Designing a minibinder against acyl carrier protein

The target is acyl carrier protein from Pseudomonadota, possibly a single domain of it.

Target sequence: MNARDPVELARAALLGVAPDLAGERIEPDTPFRDQFDFDSMDFMHFVAGLAKTTGLDIPERDYPRLQSLRDCARYLEEHGWRAA

Starting binder sequence: SRRFDVFPDYFSEEAEEEIERILEEYARGEIGKAEVARRLARVLERELPELVREVGREEIERHIRRLLEHAGRDPEGLVFLFYRLVDDLVRAQ

Predicted starting complex, target first:
Amino acid sequence: MNARDPVELARAALLGVAPDLAGERIEPDTPFRDQFDFDSMDFMHFVAGLAKTTGLDIPERDYPRLQSLRDCARYLEEHGWRAA
Amino acid sequence: SRRFDVFPDYFSEEAEEEIERILEEYARGEIGKAEVARRLARVLERELPELVREVGREEIERHIRRLLEHAGRDPEGLVFLFYRLVDDLVRAQ
């Protein structure tokens, strides 16, 4: 696992909330809630974990941009989480 | 009208504006969680009566209060989280 890969960072945060997904294929372009049970509490815990791992301040107004692995990766890239 | 692309069109424009006003008042500290939950549940009773009948008014208010316990005070974020909660409840039926 490449710790600087934004998709892998998002996946790791997801597994922190839902460890039963380990080993499961998660479609990058499909919203989380369309693939598995992922309620609003799960989502808020996911964002908290992602923020903690990355050191980013993720304001609640940005939450609509974090609905899939691809969305999260794009968001992280915008905040400098890819190789410069 | 569709306030967010990721959700179905649940609410009239008037209801969307009402939801925003309620959550803005909460964000400013003008009303508390219980009052927000009561007012938002009333909007749902009007706009999505089948949902309220299936889930129950008290249970909807409990979901809203729990959401507010974990959320911050950003009005735009609160609106998104409320819409998501409604969509979660609809999908669970």
């Amino acid at each position: 696992m490449n710790a600087r890969d934004p998709v892998e960072l998002a996946r790791a945060a997801l597994l922190g909330v839902a460890p039963d997904l380990a080993g499961e294929r998660i479609e990058p372009d499909t919203p989380f809630r369309d693939q598995f049970d992922f309620d609003s509490m799960d989502f808020m815990h996911f964002v908290a974990g992602l923020a903690k791992t990355t050191g980013l301040d993720i304001p609640e107004r940005d939450y609509p941009r974090l609905q899939s692995l691809r969305d999260c990766a794009r968001y992280l890239e915008e905040h400098g989480w890819r190789a410069a | 009208s569709r306030r967010f692309d990721v959700f179905p069109d649940y609410f009239s424009e008037e209801a969307e504006e009402e939801i925003e006003r309620i959550l803005e008042e909460y964000a400013r500290g003008e009303i508390g969680k219980a009052e927000v939950a009561r007012r938002l549940a009333r909007v749902l009773e009007r706009e999505l009566p089948e949902l309220v009948r299936e889930v129950g008014r008290e249970e909807i208010e409990r979901h809203i209060r729990r959401l507010l316990e974990h959320a911050g005070r950003d009005p735009e974020g609160l609106v998104f989280l409320f819409y998501r909660l409604v969509d979660d409840l609809v999908r669970a039926q």

All structures and effects on binding here are computed rather than measured, and each outcome reflects how a structure prediction model judges the interface.

The first candidate makes the swap A71S, at a binder loop alanine that only grazes the target's M44 and E60. The change is predicted to be neutral, so the starting design stays. Serine keeps the same faint contacts, and a hydrogen bond appears elsewhere, between the binder's R84 and the target's Q67, without evident benefit.

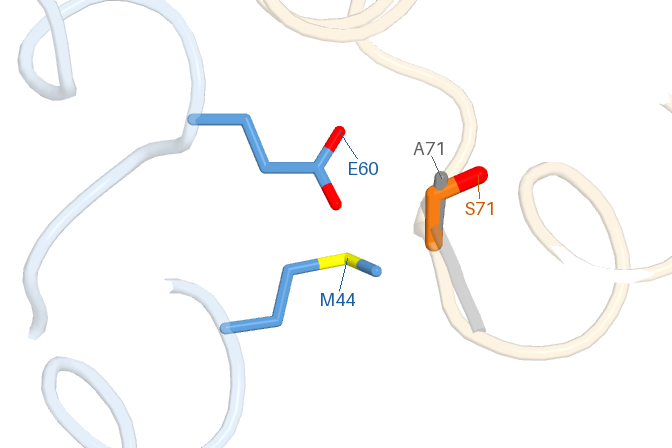
A71S beside the target's M44 and E60, with the old side chain gray, the new one orange and target residues blue. Here and below, any dashes link polar atoms that lie close in one sampled model; the text counts only contacts that most of the models share.

G77S adds a side chain in the binder's fifth helix, where glycine lightly touches the target's E60 and R61. It is predicted to impair binding severely. No reliable pose emerges, but glycine may be what lets this helix lie close to the target.

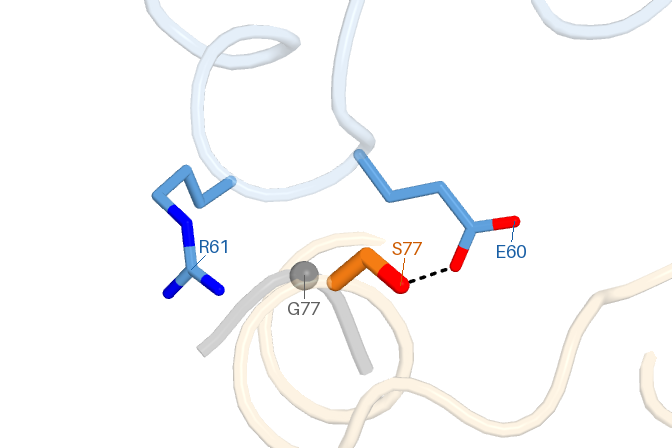
G77S with the target's E60 and R61.

The next candidate combines two binder loop swaps, F4Q and G72P. F4 rests against the target's P64, and the backbone of G72 hydrogen-bonds to the target's E60. The pair is computed to be highly unfavorable, and the complex cannot be modelled with confidence. Glutamine gives up an aromatic ring, while proline stiffens the loop and has no backbone NH to donate. Either could be responsible.

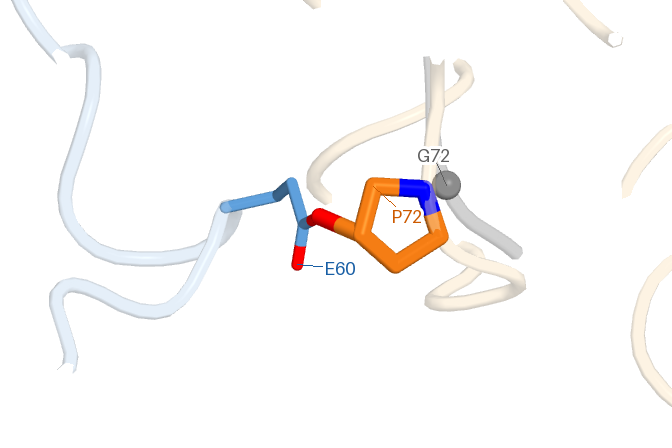
G72P with the target's E60.

E76L replaces a glutamate in the binder's fifth helix that just brushes the target's R61. The modelled interface is essentially unchanged, and the swap is not kept. Leucine packs against R61, perhaps trading a weak charge attraction for a nonpolar contact of similar value. The bond from binder R84 to target Q67 also appears.

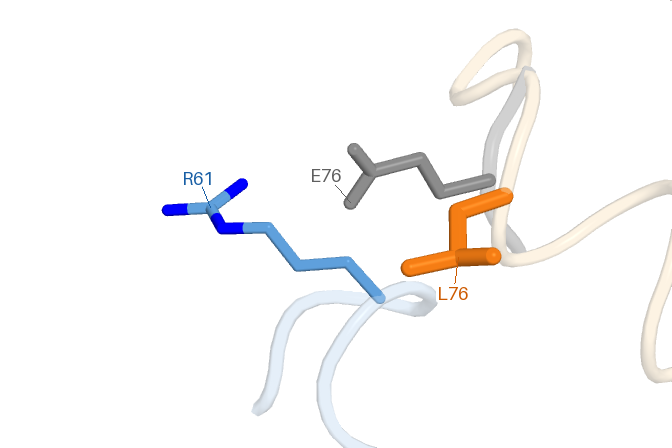
E76L with the target's R61.

G77R returns to the binder glycine beside the target's E60 and R61. It is predicted to destabilize the complex greatly, leaving no trustworthy pose. Arginine could in principle pair with E60, but together with the serine result this suggests there is little room for a side chain.

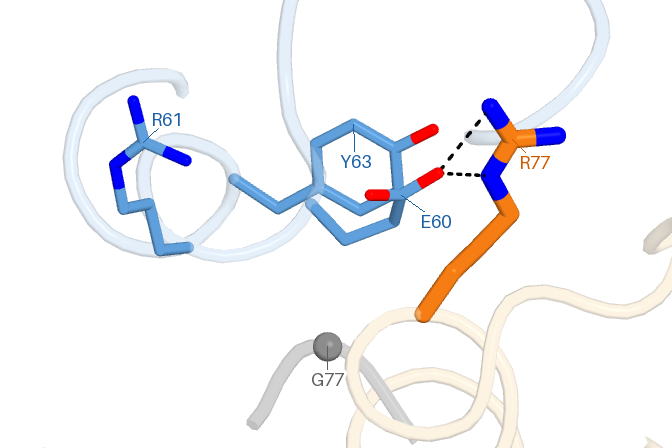
G77R with the target's E60, R61 and Y63.

In the binder's fifth helix, F80L changes a phenylalanine lying against the target's Y63, P64 and Q67. The modelled interface deteriorates sharply, and the binder's placement becomes uncertain. Leucine is still hydrophobic, but probably cannot replace a broad, flat ring against tyrosine and proline.

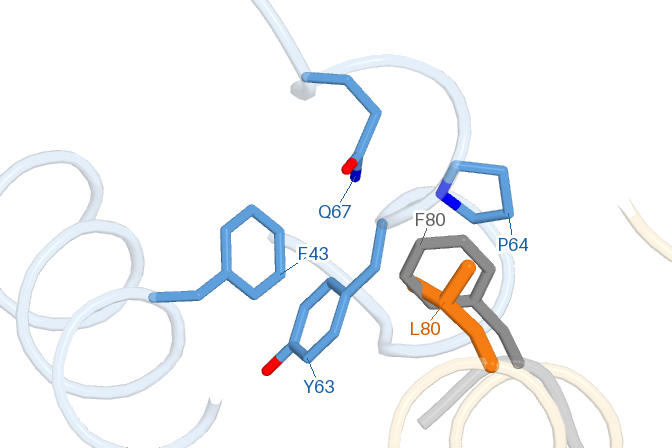
F80L with the target's F43, Y63, P64 and Q67.

D74N alters a binder loop aspartate that contacts the target's R61 and forms a salt bridge with it. This swap is predicted to be deleterious. There is no dependable pose to inspect, but asparagine has nearly the same shape without the charge, which points to the salt bridge as the loss.

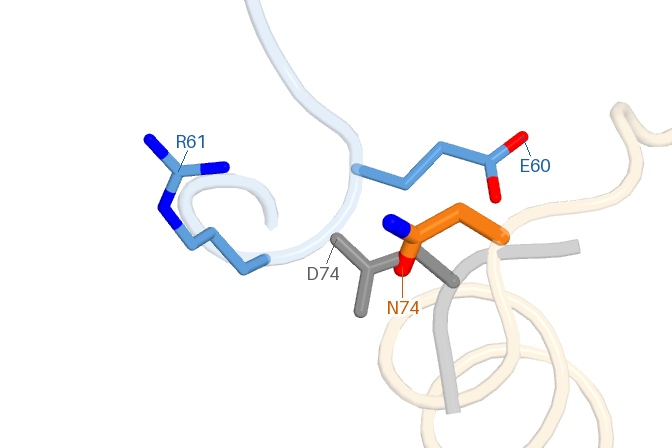
D74N with the target's E60 and R61.

F4Y adds a hydroxyl to the binder ring that sits on the target's P64. Predicted binding hardly changes, so F4 stays. Tyrosine holds the same contact, suggesting that either ring suits the proline, and binder R84 again reaches target Q67.

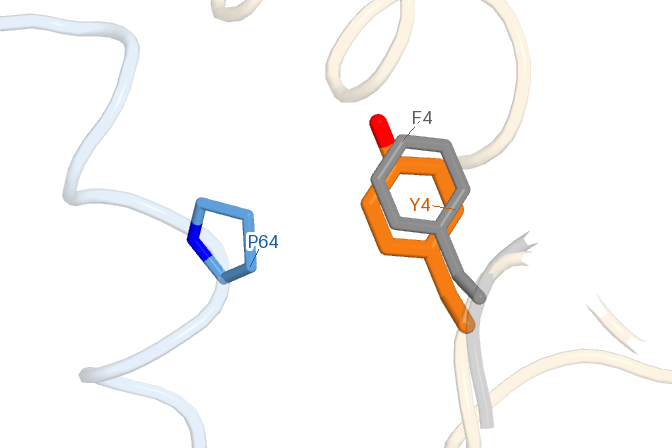
F4Y with the target's P64.

F7S and A71E come together in one candidate. Both are in binder loops, with F7 skimming the target's R33 and A71 skimming its M44 and E60. The combination is predicted to be strongly deleterious and gives no convincing pose. The new glutamate might be repelled by E60, or losing the phenylalanine might loosen the binder's own packing, but the two effects cannot be separated.

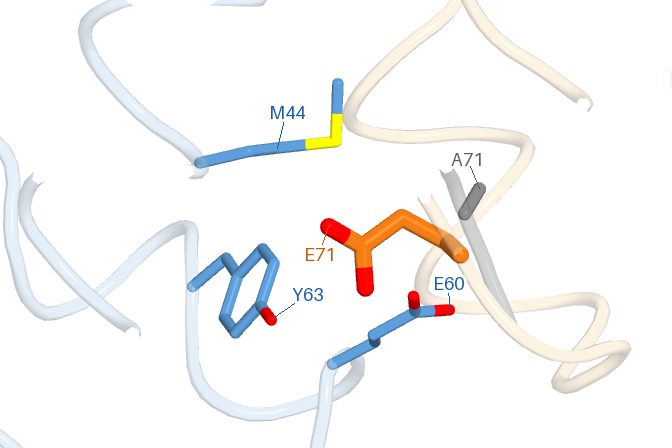
A71E, laid onto the earlier design's pose, with the target's M44, E60 and Y63.

L85V shortens a leucine in the binder's fifth helix that makes only slight contact with the target's S40. It is predicted to improve binding, and this candidate becomes the best design so far. Valine touches S40 just as lightly. Binder R84 gains its hydrogen bond to target Q67, but so it does in neutral candidates, so the contacts do not explain the gain.

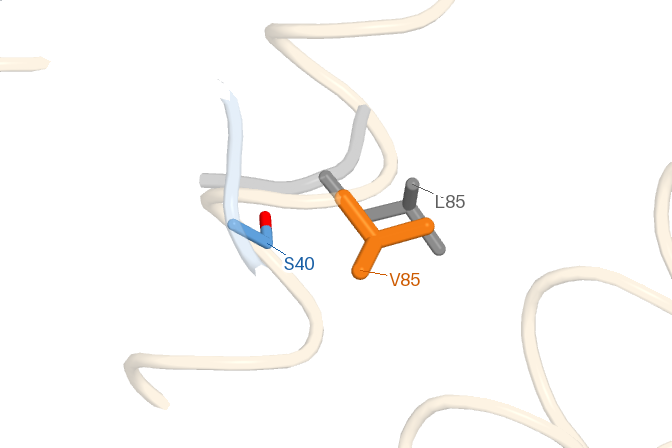
L85V with the target's S40.

On that background, V6I and R66K are made together. The binder's loop residue V6 leans on the target's Q67, and its R66, in the fourth helix, leans on the target's M41. The modelled interface improves, and both swaps are carried forward. Each new residue keeps its predecessor's partner and general chemistry. A subtly better fit is possible, but neither swap can be credited alone.

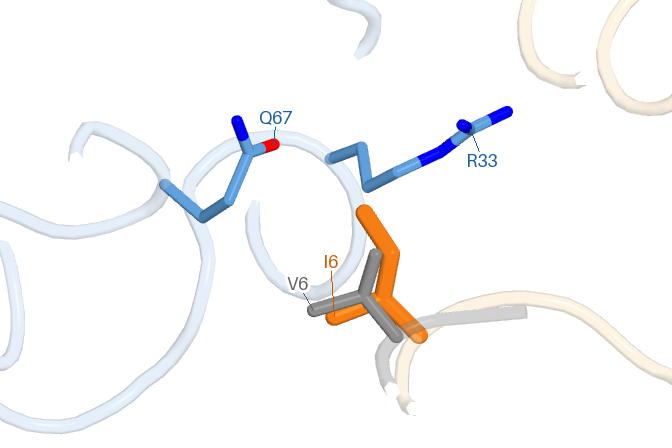
V6I with the target's R33 and Q67.

F80I revisits the binder phenylalanine, which in the best design so far sits against the target's F43, Y63 and P64. The swap is predicted to impair binding greatly. Isoleucine keeps P64 and picks up R61 but loses both aromatic partners. Binder I6 and L81 gain contacts with target P64 and E60 respectively, while binder F4 leaves P64 and binder R84 loses a hydrogen bond to the backbone of target F38. As with leucine, an aliphatic side chain seems a poor substitute for the ring.

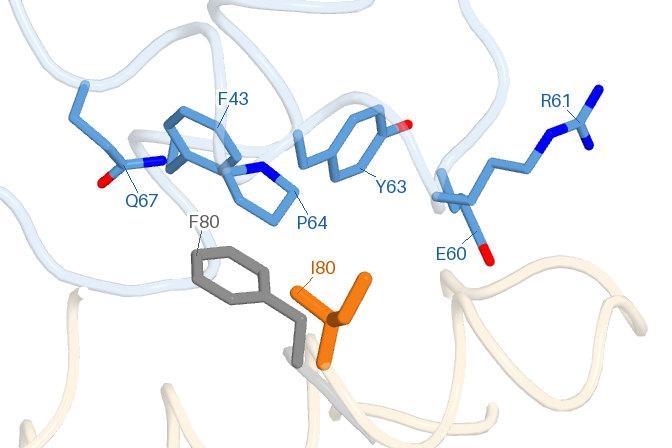
F80I with the target's F43, E60, R61, Y63, P64 and Q67.

R84Y replaces an arginine in the binder's fifth helix. On the target, that arginine packs against S40 and F43, hydrogen-bonds to Q67 and the F38 backbone, and lies near the like-charged R33. The swap is computed to be highly favorable, giving a new best design so far. Tyrosine gives up Q67 but keeps the F38 bond and packs against R33, D39, S40 and F43. Elsewhere, binder I6 reaches target P31, and binder D88 comes near the like-charged target D39. The gain probably comes from relieving repulsion with R33 while filling the site with a ring that can still hydrogen-bond.

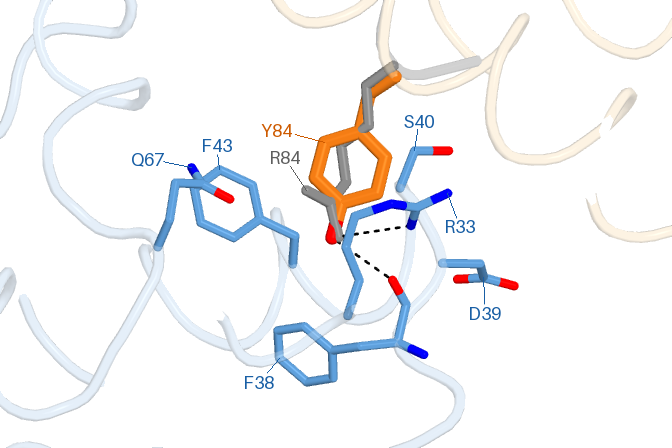
R84Y with the target's R33, F38, D39, S40, F43 and Q67.

G77S is now made in the design carrying Y84, where the binder's glycine still grazes the target's E60 and R61. It is predicted to destabilize the complex. Serine packs against E60 and hydrogen-bonds to the backbone of both residues. However, the binder's F4 and L67 lose contact with the target's P64 and M44 respectively, and binder D74 loses its bond to the R61 backbone. Making room for serine appears to cost more than its new bonds return.

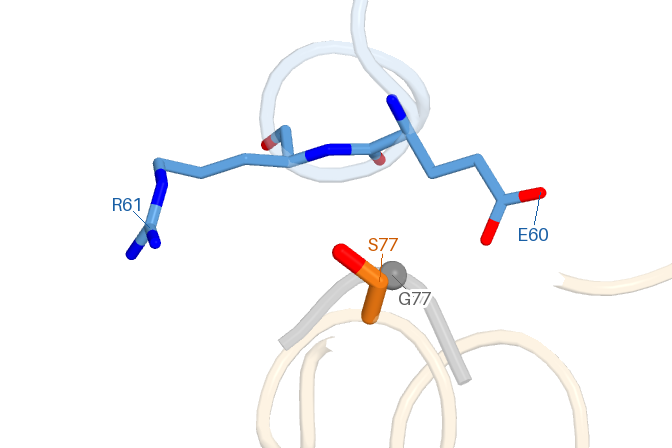
G77S with the target's E60 and R61.

L78Y enlarges a residue in the binder's fifth helix that scarcely reaches the target's E60. The modelled interface deteriorates, so leucine stays. Tyrosine makes the same marginal contact, which leaves the result unexplained, though its bulk may disturb the binder's own packing.

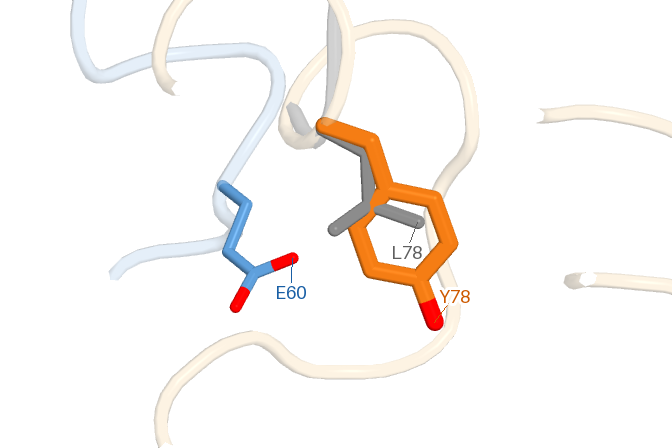
L78Y with the target's E60.

R73Q removes the charge from a binder loop arginine in glancing contact with the target's E60. It is predicted to be neutral and is not adopted. Glutamine remains just as peripheral, suggesting that this charge contributes little, and binder E76 loses its packing on target R61 at no evident cost.

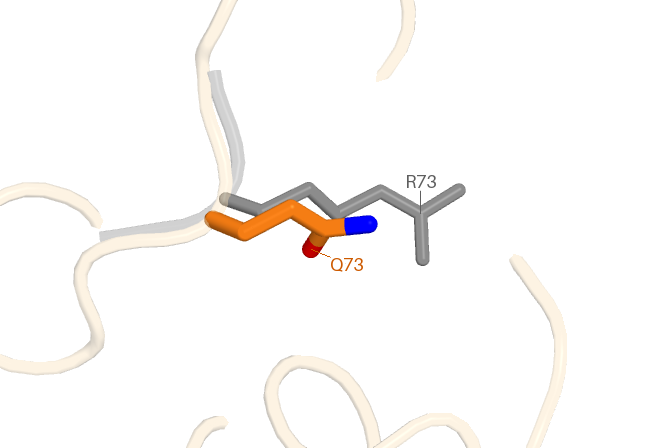
R73Q, with no target residue close enough to be drawn.

The best design overall carries V6I, R66K, R84Y and L85V, and is predicted to bind far better than the starting design, with a confidently modelled interface.

Final binder sequence: SRRFDIFPDYFSEEAEEEIERILEEYARGEIGKAEVARRLARVLERELPELVREVGREEIERHIRKLLEHAGRDPEGLVFLFYYVVDDLVRAQ

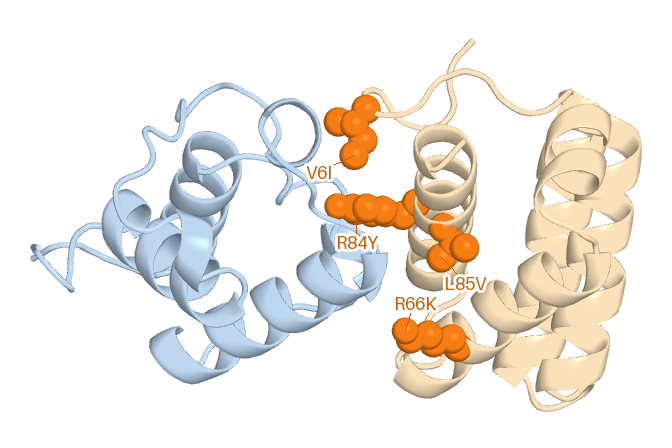
The final complex, with the target pale blue, the binder pale orange and side chains that differ from the start as orange spheres.

Against this target, the predictions favor aromatic residues on the binder's fifth helix: phenylalanine at 80 against the target's F43, Y63 and P64, and tyrosine at 84 between the target's R33 and F43. They also favor glycine at binder position 77 and a negative charge at 74, both by the target's R61. Valine at 85 and the pairing of I6 with K66 are preferred for less clear reasons, and either phenylalanine or tyrosine serves at 4.

The modelled interface also rests on binder positions that are never varied. L67, H70 and L81 cover the target's M41, M44 and Y63, while D87 and D88 form salt bridges with the target's R33, and R91 with its D34.

On the binder, the predictions argue against serine or arginine at 77, leucine or isoleucine at 80, asparagine at 74, tyrosine at 78 and a positive charge at 84. F4Q with G72P and F7S with A71E are disfavored as pairs. Extra contacts alone are no sign of better predicted binding, especially when they displace existing ones.